Client: How does a nanobody grip a site where positively charged arginines and a lysine sit among small hydrophobic patches and a hydroxyl-bearing loop? My target is a bacterial metalloregulator, a transcription factor of the ArsR/SmtB family.

Its sequence is: MIKQPRSDVGEEILLAAMANPRRLAILRVLRDGEISAGELGRKVTLSQSAASQHLSKLREAGLVDTRRDKQIVYYSFISPKAKEILRVLDDY

The starting nanobody is: EVQLVESGGGLVQPGRSLTLSCAASGFNLESNDQGWYRQAPGKQRELVAAINGDGAEYADSVKGRFTISRDNAKNSIYLQMNSLRPEDTALYYCAAFDLRRATQYWGQGTQVTVSS

Structure prediction before any mutation:
Amino acid sequence: MIKQPRSDVGEEILLAAMANPRRLAILRVLRDGEISAGELGRKVTLSQSAASQHLSKLREAGLVDTRRDKQIVYYSFISPKAKEILRVLDDY
Amino acid sequence: EVQLVESGGGLVQPGRSLTLSCAASGFNLESNDQGWYRQAPGKQRELVAAINGDGAEYADSVKGRFTISRDNAKNSIYLQMNSLRPEDTALYYCAAFDLRRATQYWGQGTQVTVSS
């Protein structure tokens, strides 16, 4: 693993992951609780493939995390910083 | 008040075509995402086609046969269904997703029956 030398790399990665209207909408849905990728795609009118791609980008940026219950993988919104950014966007 | 009104369903023979329409009021389709879902008896509702910004996506079972489109001036979406098969028989729903509010709206559905 290549060590990251800059303290602000996390902020750039977080903002890049949020810079998409579907990913913002996914995060808005996830504020209400965890959800599987399949159910999420149905709620946001995305194919399961498209939803999974967006979720992968959010997970790589540290904004969502997963847990497994039998064969189902659930996603949850875990970044306090991203939650505050989203709150400001919604309040404005 | 948001309303989605589907039309264009009916009974058709296999191999024929139908066009479904969905007119929206109280909601701007251009700034948001939309799709067509269907539900056959005894099955779960499934996404058939979606328009997400500039792109369209399709379920594998309809690729090459169905085309989704949007007319922003009429605030409407359409589903062109070609080469219809009996397994396409279902209640077809128009759906719109408000990206900002993360809220999905549904039409009442229009029945498509493909039978000899």

Consultant: It has to cover the nonpolar patches without stranding the polar groups between them. All structures here are computer models, and all effects on binding are predicted from them, not measured. Numbering is sequential along each chain, with no antibody scheme.

Client: The binder's Glu57, in CDR2, hydrogen-bonds to the side chain and backbone of target Ser47. What about glutamate 57 to isoleucine?

Consultant: Predicted binding is far weaker, and no reliable bound arrangement emerges. A branched hydrocarbon probably suits this polar spot poorly.

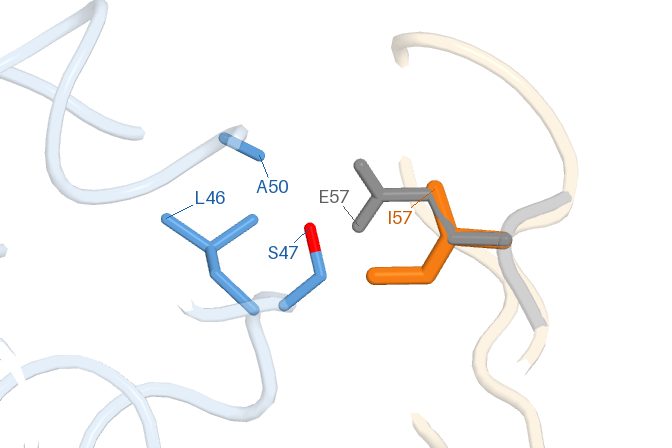
Glutamate 57 to isoleucine, overlaid on the parent's pose near target Leu46, Ser47 and Ala50, with the old side chain gray, the new one orange and target residues blue. Here and below, any dashes link polar atoms that lie close in one sampled model; some don't hold up in repeat predictions, and the text doesn't count them.

Client: And alanine 56 to proline, at a CDR2 position with no consistent target contact?

Consultant: It is predicted to be neutral, so the parent, our best design so far, stays. Nearby contacts shift, but proline does not engage the target either, which may explain the indifference.

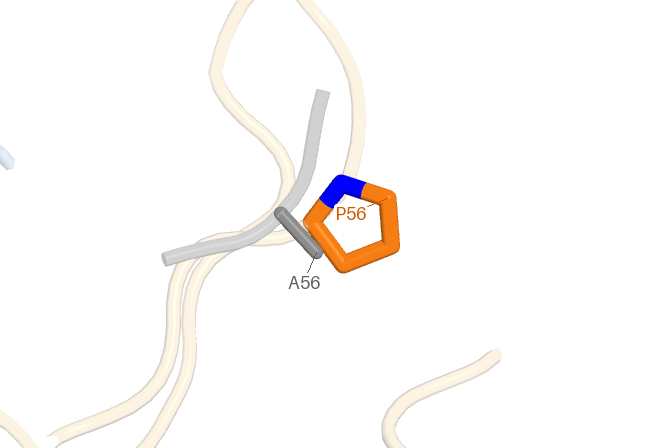
Alanine 56 to proline, with no target residue near enough to draw.

Client: In CDR1, Asp33 forms a salt bridge with target Arg22. What does aspartate 33 to asparagine do?

Consultant: The substitution is computed to be favorable, and this variant becomes the parent. Asn33 hydrogen-bonds to the backbone of target Val44, while binder Asp54 takes over the Arg22 salt bridge and binder Asn52 moves from target Leu46 to Arg22. An amide can donate a hydrogen bond where a carboxylate cannot, so the binder plausibly gains a backbone anchor while still pairing the charge.

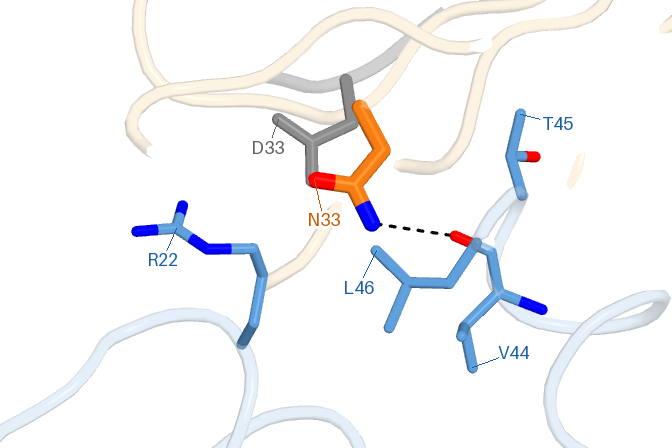
Aspartate 33 to asparagine, with target Arg22, Val44, Thr45 and Leu46.

Client: Asn52 in CDR2 now rests against target Arg22. How does asparagine 52 to aspartate fare?

Consultant: It is a far poorer predicted binder. Asp52 touches target Arg22 and Leu46 without forming a salt bridge, and binder Tyr37 loses its hydrogen bond to the backbone of target Arg42. A second charge beside binder Asp54 may disturb the loop's fit.

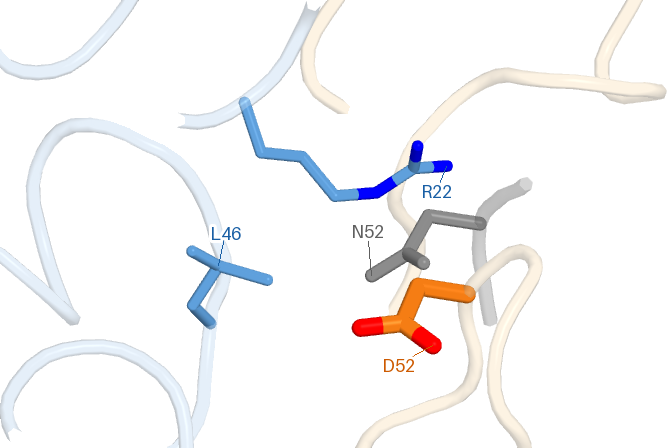
Asparagine 52 to aspartate, beside target Arg22 and Leu46.

Client: What about a longer acid at that Arg22 contact, asparagine 52 to glutamate?

Consultant: That is predicted to destabilize the complex. Glu52 meets target Arg22 and Leu46 and hydrogen-bonds to target His54, but the binder loses both Asp54's salt bridge and Tyr37's backbone bond. The new contacts apparently fail to repay those losses.

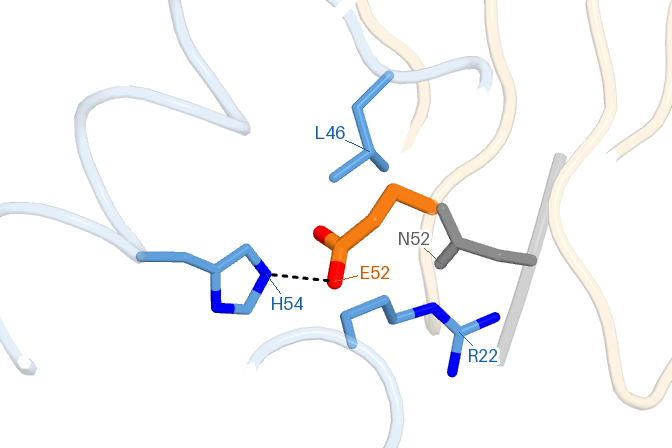
Asparagine 52 to glutamate, with target Arg22, Leu46 and His54.

Client: Binder Glu57 still hydrogen-bonds to target Ser47. What happens with glutamate 57 to histidine?

Consultant: Predicted binding is about the same, and the parent keeps glutamate. Histidine lies against Ser47 without the hydrogen bond, while binder Asn33, Tyr37 and Ala50 gain contacts with target Thr45. These may compensate, and a negative charge here seems dispensable.

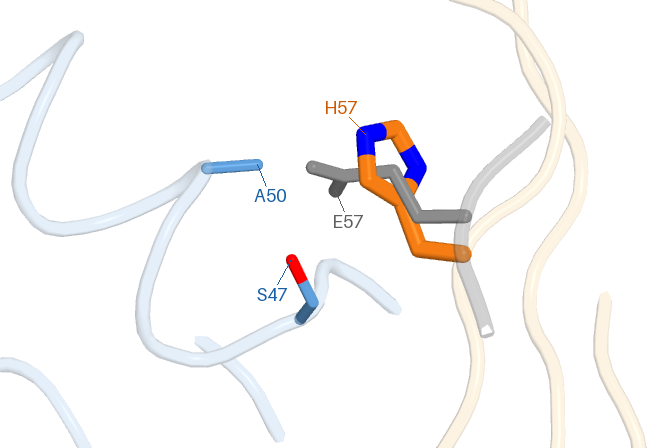
Glutamate 57 to histidine, near target Ser47 and Ala50.

Client: Leu99 in CDR3 nestles against target Pro21, Arg22 and Ala25. What of leucine 99 to tryptophan?

Consultant: It is predicted to be strongly deleterious, with no dependable placement of the binder. The indole is probably too large for the helical surface that leucine covers.

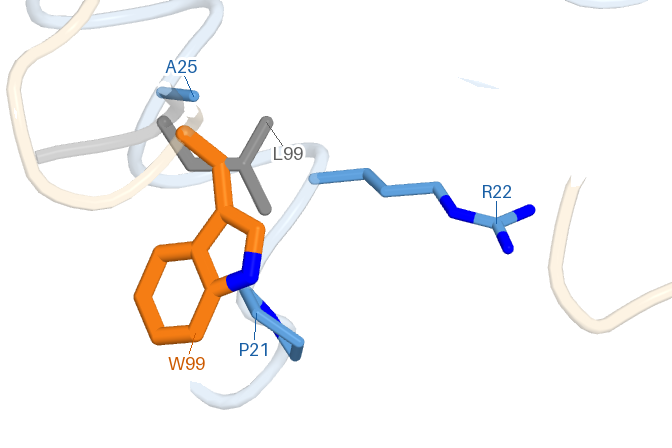
Leucine 99 to tryptophan, with target Pro21, Arg22 and Ala25.

Client: Ala50 in CDR2 only grazes target Thr45. And alanine 50 to tyrosine?

Consultant: This is computed to be highly unfavorable, and the bound geometry becomes uncertain. Light contact need not mean spare room, and the ring may collide with the target's loop.

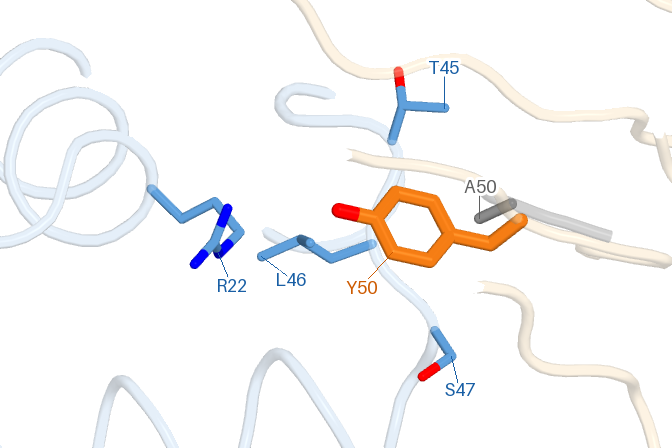
Alanine 50 to tyrosine, near target Arg22, Thr45, Leu46 and Ser47.

Client: Phe97 in CDR3 leans on target Lys43 and Val44. What does phenylalanine 97 to tyrosine give?

Consultant: Predicted binding is essentially unchanged, so phenylalanine stays. Tyrosine keeps both contacts, with some gains and losses elsewhere. The shared ring likely does the work, and the hydroxyl adds little.

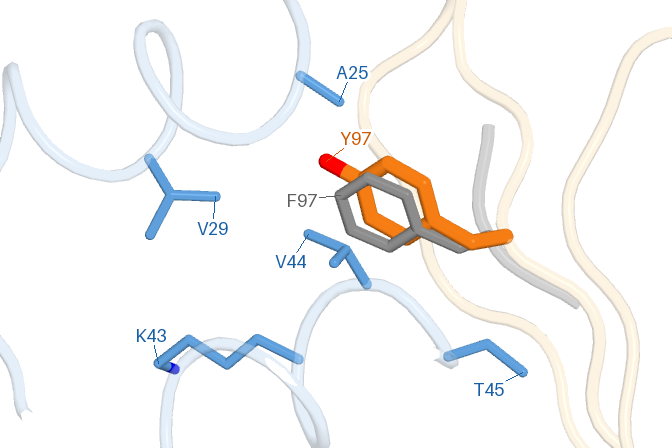
Phenylalanine 97 to tyrosine, with target residues including Lys43 and Val44.

Client: Back at binder Asn52, against target Arg22, what about asparagine 52 to arginine?

Consultant: It is predicted to destabilize the complex severely, leaving no trustworthy model of the contacts. A long cation beside the target's arginine could bring both crowding and repulsion.

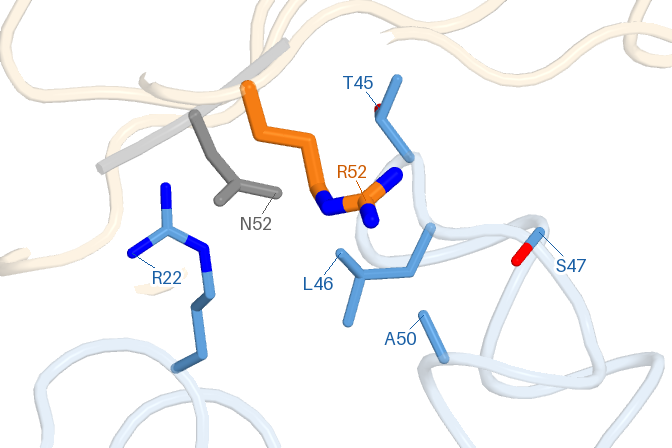
Asparagine 52 to arginine, near target Arg22, Thr45, Leu46 and Ser47.

Client: Asp54 in CDR2 holds the salt bridge to target Arg22. How does aspartate 54 to tyrosine compare?

Consultant: Predicted binding is much weaker, and the binder finds no convincing position. Tyrosine removes the charge that pairs with Arg22 and adds bulk, and either could be responsible.

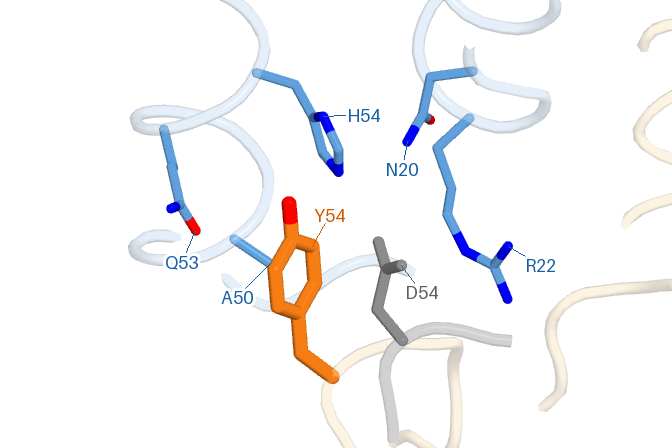
Aspartate 54 to tyrosine, with target residues including Asn20, Arg22 and His54.

Client: And asparagine 52 to tyrosine, putting a ring where the amide meets target Arg22?

Consultant: That variant is a much poorer predicted binder. Tyr52 contacts target Leu46 instead, and binder Asp54 loses its salt bridge. The ring seems to disrupt the arrangement around Arg22.

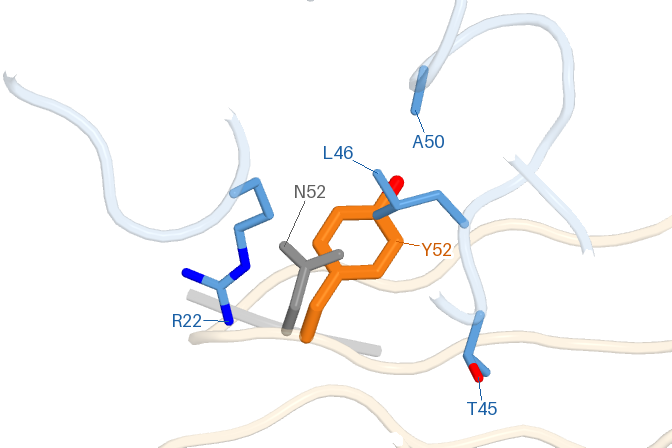
Asparagine 52 to tyrosine, near target Arg22, Thr45, Leu46 and Ala50.

Client: Gln34 in CDR1 just brushes target Thr45. What about glutamine 34 to asparagine?

Consultant: The substitution is predicted to be beneficial and is carried forward. Asn34 itself still hardly reaches Thr45, but in the binder's framework, Tyr37 gains a hydrogen bond to it and Leu47 settles against target Thr45 and Leu46. The effect looks indirect, with the shorter side chain perhaps letting the framework sit closer to the loop.

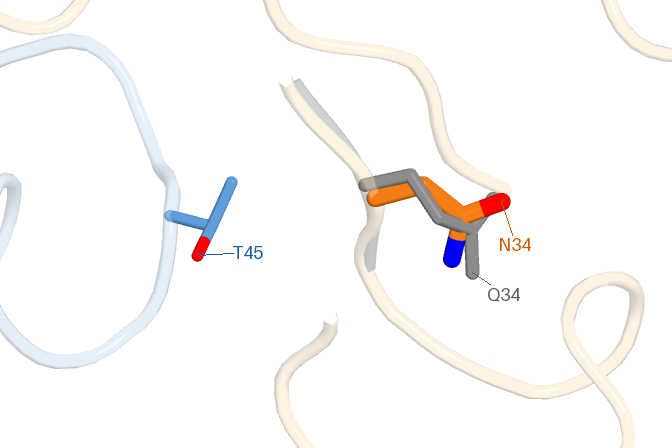
Glutamine 34 to asparagine, beside target Thr45.

Client: In this parent, Asn52 still touches target Arg22. What does asparagine 52 to glutamate do here?

Consultant: It is computed to be very unfavorable. Glu52 forms a salt bridge with Arg22 and touches target Leu46, yet the framework contacts just gained all vanish. Taken together, the variants suggest that position 52 needs a small, neutral side chain to preserve the surrounding fit.

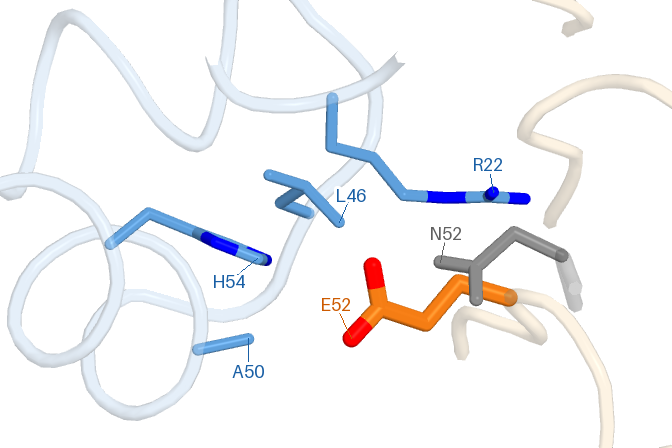
Asparagine 52 to glutamate in the Asn34 parent, with target Arg22, Leu46, Ala50 and His54.

Client: What about glutamate 57 to tyrosine, at the hydrogen bond with target Ser47?

Consultant: Predicted binding is weaker. Tyr57 scarcely reaches Ser47, and the same framework contacts disappear. Since histidine is tolerated and isoleucine is not, the position may prefer a polar group that fits snugly against the serine.

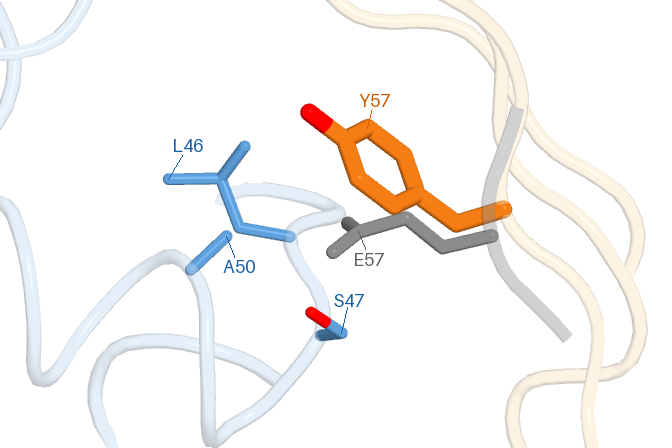
Glutamate 57 to tyrosine, near target Leu46, Ser47 and Ala50.

Client: Ala102 in CDR3 makes glancing contact with target Arg28 and Val29. How does alanine 102 to leucine fare?

Consultant: It is predicted to stabilize the complex, giving a new parent. Leu102 lies against target Ala25 and Arg28, and binder Asp54 gains a hydrogen bond to target His54, although binder Tyr37 loses both its hydrogen bonds to the target. Leucine probably covers more nonpolar surface on the helix, including the arginine's hydrocarbon stem.

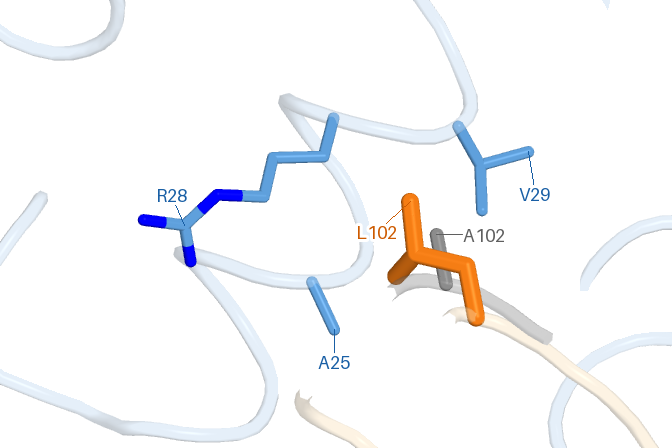
Alanine 102 to leucine, with target Ala25, Arg28 and Val29.

Client: From that contact with target Ala25 and Arg28, what does leucine 102 to threonine do?

Consultant: It is predicted to be deleterious. Thr102 touches target Arg28 and Val29 but gives up Ala25, and binder Asp54 loses its bond to target His54. Like alanine, threonine may lack the hydrophobic reach for this patch.

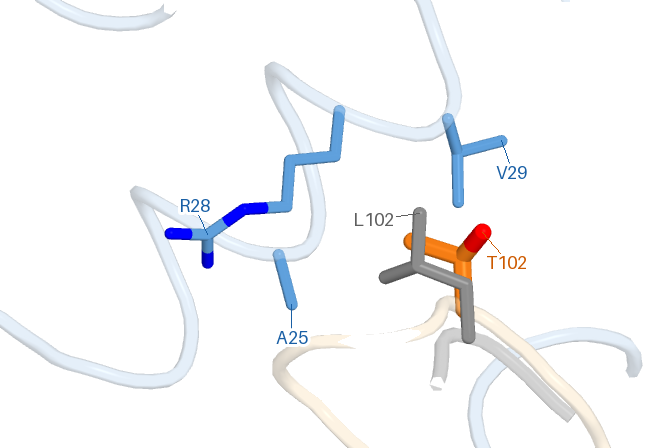
Leucine 102 to threonine, with target Ala25, Arg28 and Val29.

Client: Ala95, at the base of CDR3, skims target Thr45. And alanine 95 to valine?

Consultant: That is predicted to be neutral, and alanine is retained. Valine makes similarly faint contact, while binder Tyr37 slips off Thr45. The added methyl groups appear to find nothing useful to cover.

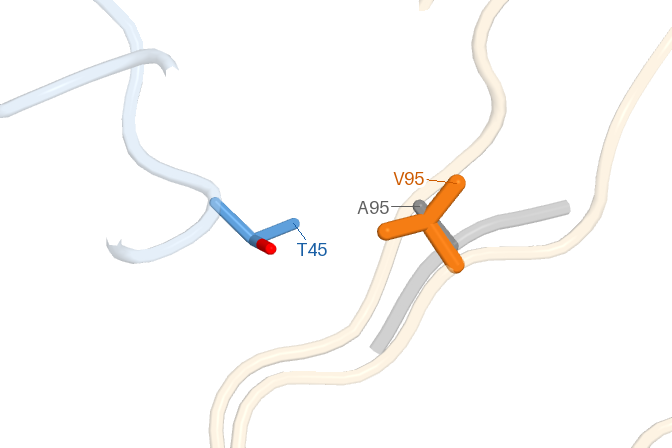
Alanine 95 to valine, beside target Thr45.

Client: Which design comes out best overall?

Consultant: The one combining aspartate 33 to asparagine, glutamine 34 to asparagine and alanine 102 to leucine. It is a far better predicted binder than the start, with a confidently modelled interface.

Its sequence is: EVQLVESGGGLVQPGRSLTLSCAASGFNLESNNNGWYRQAPGKQRELVAAINGDGAEYADSVKGRFTISRDNAKNSIYLQMNSLRPEDTALYYCAAFDLRRLTQYWGQGTQVTVSS

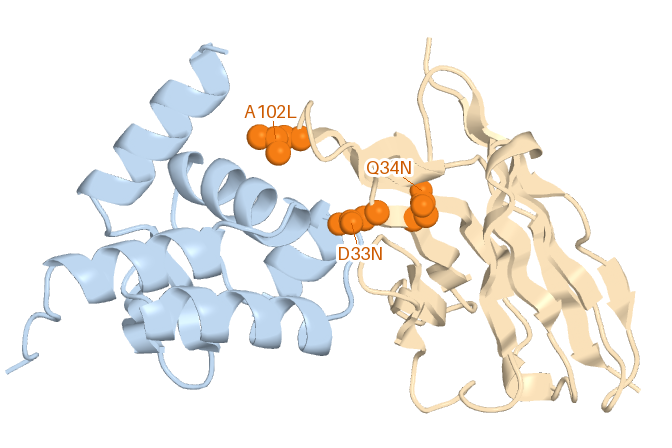
The final complex, with the target pale blue, the binder pale orange and the side chains that differ from the start as orange spheres.

Client: So what does this target want from a binder?

Consultant: Around target Arg22, the predictions favor one acid, binder Asp54, accompanied by neutral amides at 33 and 52, with Asn33 bonding to the target's backbone. In CDR3, they favor an aromatic ring at 97 against target Lys43 and Val44, and leucines at 99 and 102 along the helix bearing target Ala25.

At the target's loop, they favor glutamate or histidine at binder position 57 and the shorter amide at 34. Binder Tyr37 and Leu47 rest against that loop, and Gln104 hydrogen-bonds to target Thr45 and the Arg42 backbone, though no variant tests those three binder positions.

The predictions argue against large rings at binder positions 50, 52, 54 and 99, isoleucine or tyrosine at 57, and either charge at 52. Even on this positively charged site, an extra acid can lower predicted binding when it comes at the expense of neighboring contacts.